The site on this DUF2917 domain-containing protein from Anaerolineae poses a mixed chemical problem. Its strands present a tryptophan and aliphatic side chains among serines and charged residues, and its loops add aspartates, a lysine and a histidine. A binder has to cover the nonpolar surface while compensating the polar groups it takes out of water. All structures and binding outcomes here come from computational prediction, not from measurement.

Target sequence: MATPDAKRITHTMERLSKCKIELLKGYARSEKRHSQMLRIVSGTAWVSMDGEDRILQPGEELKLSHGKHQAVISATGDAPLVYEFCDCQE

Starting binder, a 118-residue nanobody: QVQLVETGGGLVQPGGSLKLSCAASGSSVSNYMNGWYRQAPGKQRELVATMISKYPINSEDSVKGRFTISRDNAKNTVYLQMNSLKPEDTAVYYCNAISKYNAGRDYWGQGTQVTVSS

The two are predicted to dock like this:
Amino acid sequence: MATPDAKRITHTMERLSKCKIELLKGYARSEKRHSQMLRIVSGTAWVSMDGEDRILQPGEELKLSHGKHQAVISATGDAPLVYEFCDCQE
Amino acid sequence: QVQLVETGGGLVQPGGSLKLSCAASGSSVSNYMNGWYRQAPGKQRELVATMISKYPINSEDSVKGRFTISRDNAKNTVYLQMNSLKPEDTAVYYCNAISKYNAGRDYWGQGTQVTVSS
Repeated sequence: MATPDAKRITHTMERLSKCKIELLKGYARSEKRHSQMLRIVSGTAWVSMDGEDRILQPGEELKLSHGKHQAVISATGDAPLVYEFCDCQE
Repeated sequence: QVQLVETGGGLVQPGGSLKLSCAASGSSVSNYMNGWYRQAPGKQRELVATMISKYPINSEDSVKGRFTISRDNAKNTVYLQMNSLKPEDTAVYYCNAISKYNAGRDYWGQGTQVTVSS
């Protein structure tokens, strides 16, 4: 049996604009941590930093403080996740 | 790194049930977002269900209410309970693990065949 196409599972994202990223449900993305402020625009996010998990709803923010590992972000609800970083220039 | 082995597939009549197991070794399943995917002949692989630690589980609309993902950390095993099986559920089922520390690291089992005869 052929192996699954990993690009369709782990790397499917769309940049909706210069500053907004969309993830489909079931997909995850790593983000570097530079103390930037993550904000959820729509959908529901699971965010893991150094093994600590959180669920974020639209409008909620989380500082991606420096740490040992990257932050891992995934959509957890039925709708696609849209998120942005608050200091991004359009 | 984690190795994943699926078992529990087989031939079942419509309306029947199966429980798939995904035994993990080399790392704890609690370090991962766990998922089940399926691929029918001639079709693209699709998400069936995902499980995140202590948070809600996503599932595909066509299997909602019929399929339930669960996890037993002590046995280091992820499960998929499949009820009310239909011929369209026929596929190879794969378990998947995505690291909580780096999403670029995902792991797949070799799959287990589920066949629902009409």

Numbering runs sequentially along each chain, with no antibody scheme. Mutations are always in the binder, and target residues are labelled as such.

## Candidate 1: R105N, D106N

Both mutations remove a charge from CDR3. R105 has no lasting partner, and D106 only grazes target A6, I9 and T10. The variant is predicted to bind more tightly than the starting design, and both mutations are carried forward.

Neither asparagine settles on the target, and framework Y37 and W108 lose their packing against target I9. The contacts do not explain the gain.

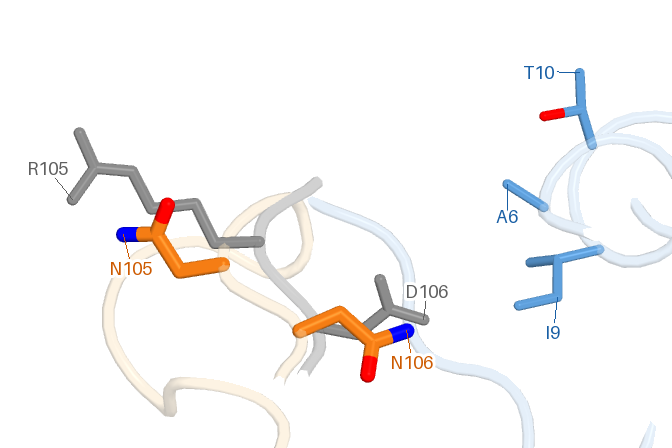
D106N and R105N, with old side chains in gray, new ones in orange, and target A6, I9 and T10 in blue. The close-ups each come from a single predicted structure, whose polar contacts are dashed; the text follows the consensus of the predictions, so the two can differ.

## Candidate 2: S53G, K54S, Y55L

In CDR2, S53 hydrogen-bonds to target D53, while K54 and Y55 make no consistent contact. In this model, the mutations appear to leave the binder better at binding the target, and all three are kept.

The hydrogen bond disappears, with no steady new contact in its place. A more favorable loop shape is one possible inference, but no single mutation can take the credit.

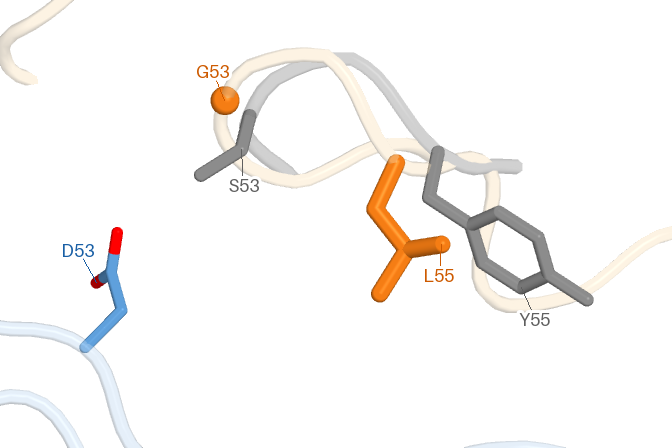
Y55L and S53G, shown with target D53.

## Candidate 3: I98N, K100F, Y101H

In CDR3, I98 rests against target A28, and Y101 against target D50, G51 and H69. K100 lies along target W46 and G51, hydrogen-bonds to target S48 and G51, and forms a salt bridge with target D53. In this variant, the binder's predicted hold is far weaker than in the best design so far, and the mutations are dropped.

No reliable binding geometry emerges. Phenylalanine cannot replace lysine's salt bridge, which plausibly contributes.

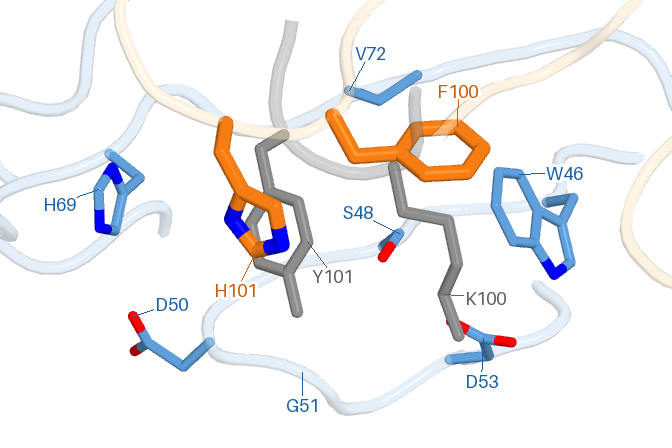
K100F and Y101H, with target W46, D50, D53 and H69.

## Candidate 4: I98W, Y101L

K100 stays, while the residues covering target A28 and the target's D50, G51 and H69 patch change. The modelled complex is much looser than with the best design so far.

The binder's placement is uncertain. Tryptophan may be too bulky beside target A28, and leucine may cover the loop patch less well than a flat ring.

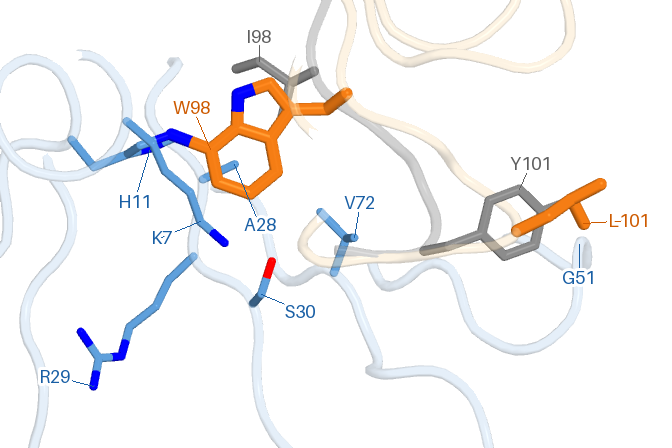
I98W and Y101L, with target A28, R29, S30 and G51.

## Candidate 5: I98F, K100Y, Y101P

These mutations again replace the CDR3 partners of target A28, D53 and H69, respectively. In the model, they leave the binder far worse at binding than the best design so far.

There is no trustworthy complex to inspect. Possible costs include the lost positive charge, extra bulk at position 98 and proline's restriction of the backbone.

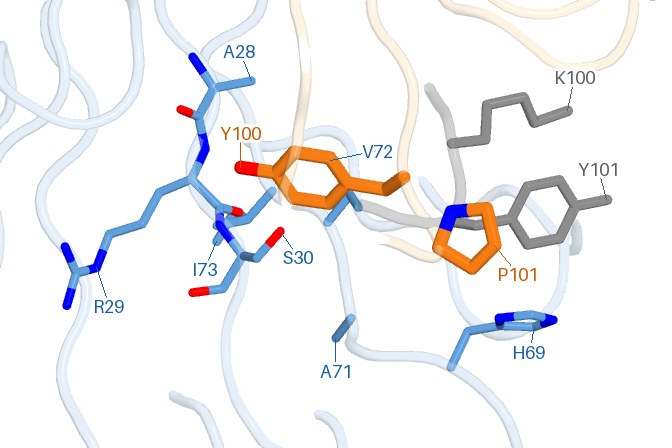
K100Y and Y101P laid onto the earlier design's pose, with target S30, H69 and V72.

## Candidate 6: I98M, N106L

I98 touches target A28, while N106 has no regular partner. In this variant, the computed hold on the target is much weaker than that of the best design so far.

M98 reaches target A28 and W46, L106 meets target I9, and the backbone of binder S59 gains a hydrogen bond to target K25. These added contacts leave the loss unexplained.

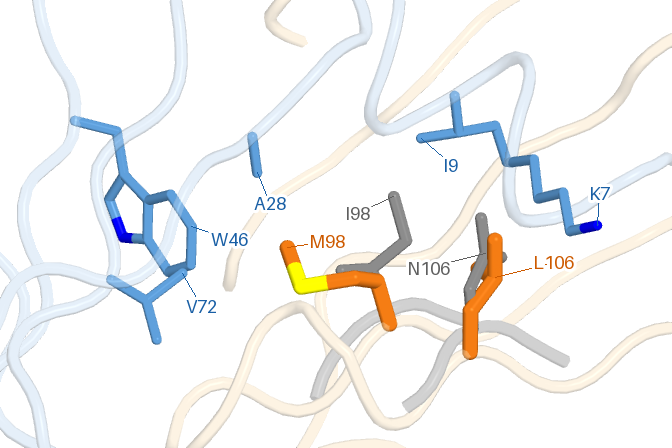
I98M and N106L, with target I9, A28 and W46.

## Candidate 7: I98L, S99D

I98 sits against target A28, and its neighbor S99 just brushes target V72. The variant is predicted to bind less tightly than the best design so far.

L98 contacts target A28 and W46, and D99 stays marginal. The binder shifts, detaching its I57 and N58 from the target's T76 and G77 loop. Altered branching or a carboxylate near valine could be responsible.

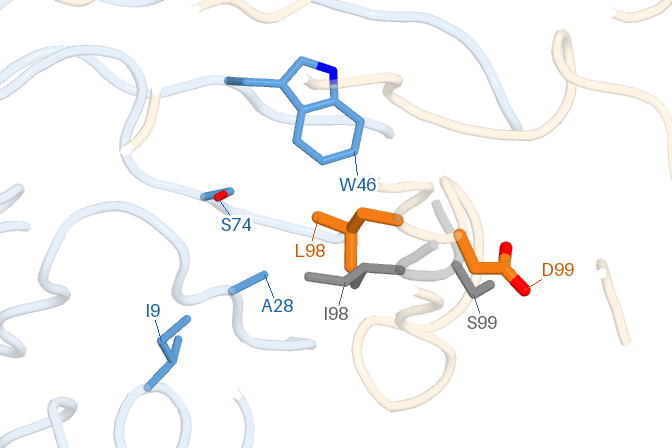
I98L and S99D, with target A28, W46 and S74.

## Candidate 8: I52F, N58L, G104T

In CDR2, I52 touches target W46 and D53, while N58 lies against target T76 and G77 and hydrogen-bonds to the latter's backbone. G104 in CDR3 skims target S30. In this model, the binder appears about as good as the best design so far, and the mutations are not kept.

F52 spreads over target W46, S74 and T76, and T104 adds little. L58 disengages, and binder I57 loses its backbone hydrogen bond to target G77. Gains and losses may cancel.

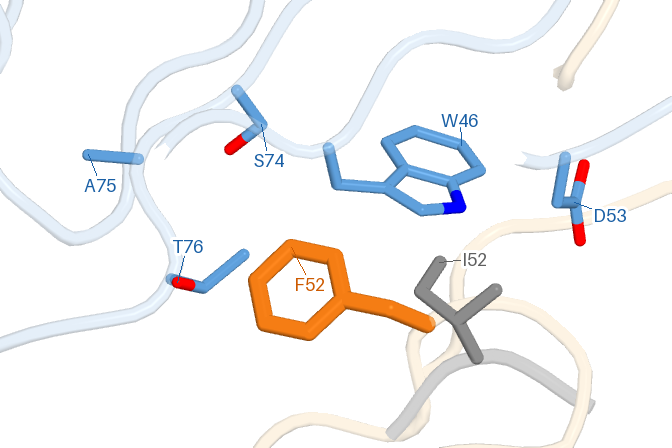
I52F, with target W46, D53, S74 and T76.

## Candidate 9: S99M, A103H

S99 hardly reaches target V72. A103, also in CDR3, fits against target A28 and R29, with its backbone hydrogen-bonded to target S30. The variant's predicted hold is far weaker than that of the best design so far.

The model finds no dependable arrangement. A backbone hydrogen bond requires a close approach, so larger side chains here may simply lack room.

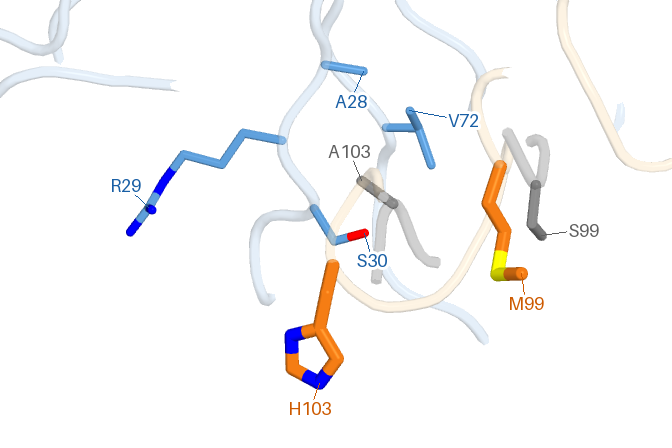
A103H and S99M, with target A28, R29, S30 and V72.

## Candidate 10: K100L, G104R

K100 links target W46, S48, G51 and D53, whereas G104 only grazes target S30. This complex is computed to be much less tight than with the best design so far.

L100 retains only target W46, binder M33 loses that ring, and R104 finds nothing new. Leucine apparently mimics lysine's hydrocarbon stem without replacing its polar interactions.

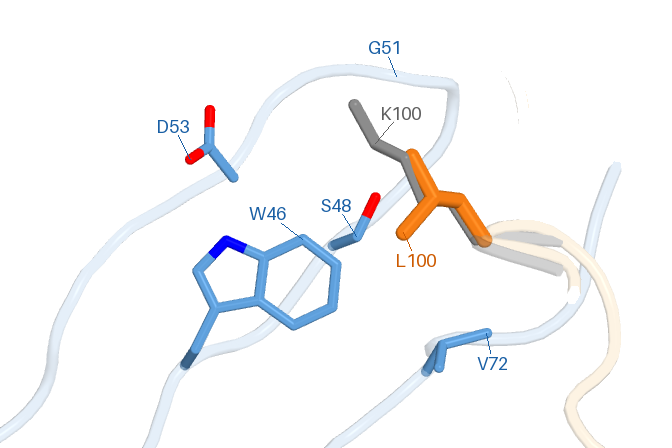
K100L, with target W46, S48, G51 and D53.

## Candidate 11: I52V, K100H, G104Y

I52 and K100 both contact target W46 and D53, and G104 lies at the edge of target S30. The mutations appear to make modelled binding far worse than in the best design so far.

V52 and H100 keep only target W46. Y104 packs against target H11 and S30. Target K25 gains bonds to binder S59 and D61 but also comes near the like-charged binder K64. The additions probably cannot offset the lost polar contacts, since histidine is shorter than lysine and mostly neutral.

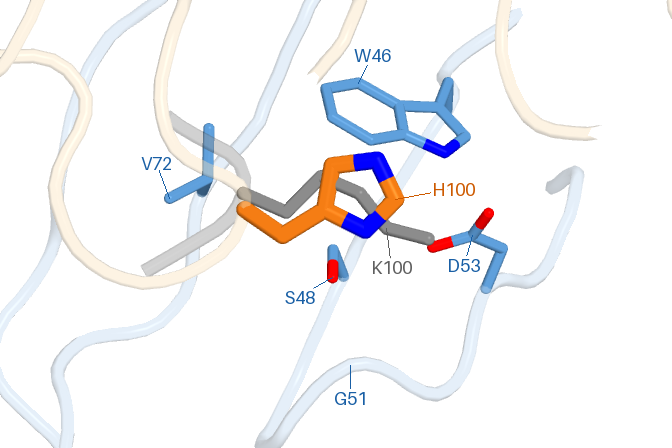
K100H, with target W46, S48, G51 and D53.

## Candidate 12: S99K, Y101K, N102K

S99 brushes target V72, Y101 covers target D50, G51 and H69, and N102 hydrogen-bonds to target S30. In this variant, the expected hold is much weaker than in the best design so far.

No clear binding mode results. Despite the target's nearby aspartates, clustered lysines may repel one another, and they also sacrifice the tyrosine ring.

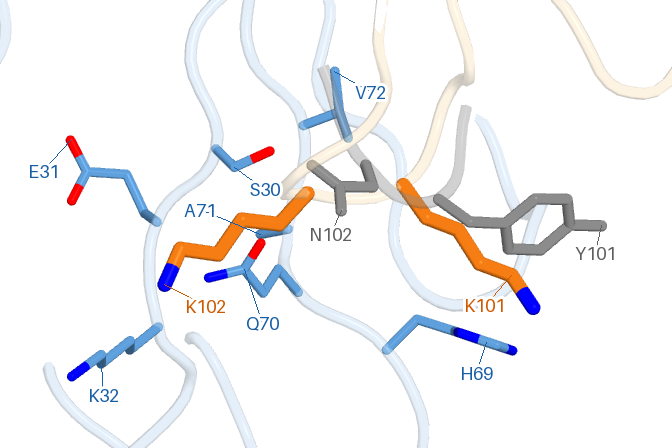
Y101K and N102K laid onto the earlier design's pose, with target S30, H69 and V72.

## Candidate 13: K100R, A103P

K100 pairs with target D53, and the A103 backbone bonds to target S30. The variant is predicted to bind far less tightly than the best design so far.

Its position on the target is unresolved. Arginine preserves charge but changes shape, and proline removes the backbone NH that may supply the hydrogen bond. Either could account for the loss.

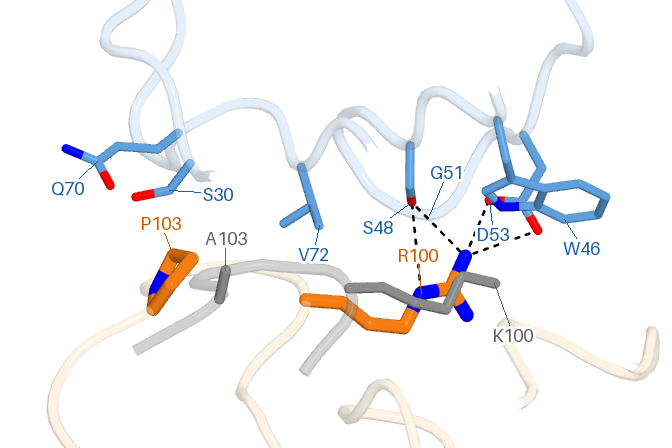
K100R and A103P, with target S30, W46 and D53.

## Candidate 14: A103Q, N106W

A103 nestles against target A28 and R29, while N106 makes no lasting contact. In this model, the pair leaves binding far poorer than in the best design so far.

The binder cannot be placed reliably. Crowding at position 103 would agree with candidate 9, although the tryptophan may also matter.

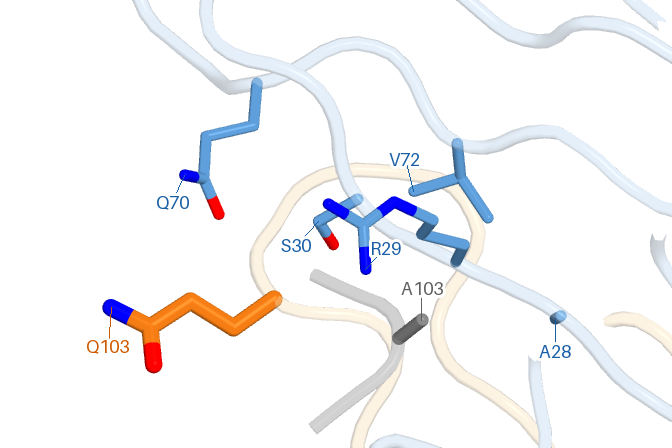
A103Q laid onto the earlier design's pose, with target A28, R29 and S30.

## Candidate 15: I52F, N58I

I52 meets target W46 and D53, and N58 holds target T76 and G77. In this variant, the predicted hold is stronger than in the best design so far, and both mutations are carried forward.

The binder shifts, with F52 against target W46 and T76. I58 has no steady partner, and binder I57 loses its bond to target G77. Binder S59 gains a backbone hydrogen bond to target K25, and K100 now packs against target S48. Candidate 8 also carries F52 without a gain, so the benefit seems to depend on isoleucine at 58, glycine at 104, or both.

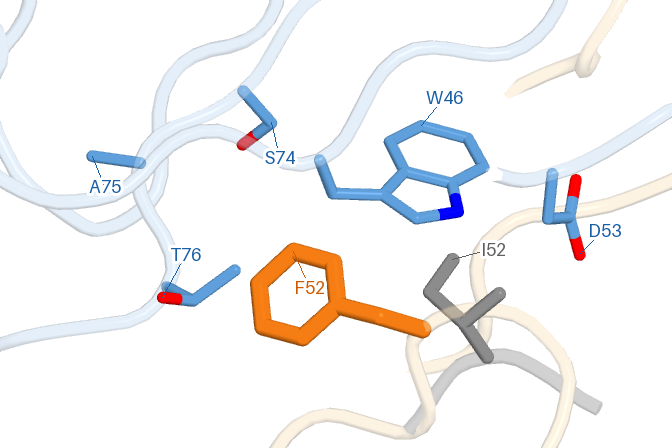
I52F, with target W46, D53, S74 and T76.

## Candidate 16: F52L, G104A

F52 covers target W46 and T76, and G104 lightly touches target S30. The modelled complex is less tight than with the best design so far, so neither mutation is kept.

Both residues retain the same partners. Leucine may fit the tryptophan less well than an aromatic ring does, or CDR3 may need glycine's flexibility.

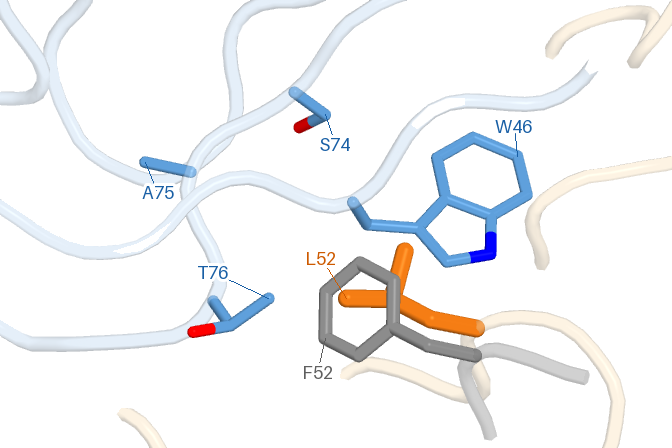
F52L, with target W46, S74 and T76.

## What the predictions favor

Candidate 15 is the best design overall and is predicted to bind far better than the start, with a confidently modelled interface. It carries I52F, S53G, K54S, Y55L, N58I, R105N and D106N.

Final sequence: QVQLVETGGGLVQPGGSLKLSCAASGSSVSNYMNGWYRQAPGKQRELVATMFGSLPIISEDSVKGRFTISRDNAKNTVYLQMNSLKPEDTAVYYCNAISKYNAGNNYWGQGTQVTVSS

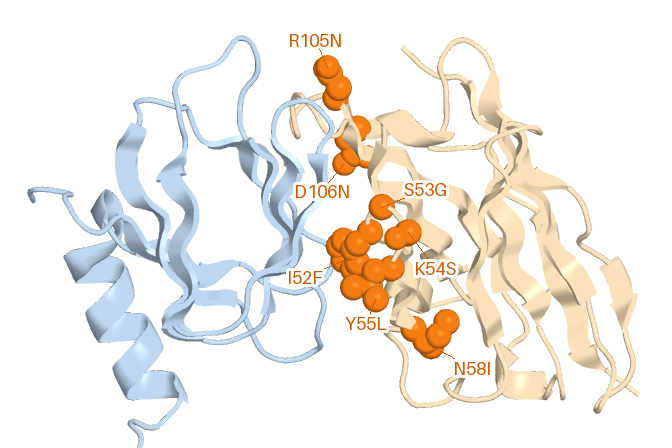
The whole final complex, with the target pale blue, the binder pale orange and side chains that differ from the start as orange spheres.

The predictions favor surrounding target W46 with nonpolar surface from binder M33, F52 and the stem of K100, whose charged tip pairs with target D53. In CDR3, they also favor isoleucine at 98 against target A28, tyrosine at 101 over target D50, G51 and H69, and a small alanine at 103, whose backbone bonds to target S30. Binder L55 meets target I55, while framework Y37, L47 and K64 engage target G26, K25 and D78, respectively.

Every candidate combines mutations, so preferences at single positions remain inferences. Still, all that alter positions 98 to 103 lose predicted affinity, which argues against removing the lysine or adding bulk, proline or extra charge there. No candidate that replaces G104 improves either. The predicted gains come from reshaping CDR2 and neutralizing positions 105 and 106 while the central CDR3 contacts stay intact.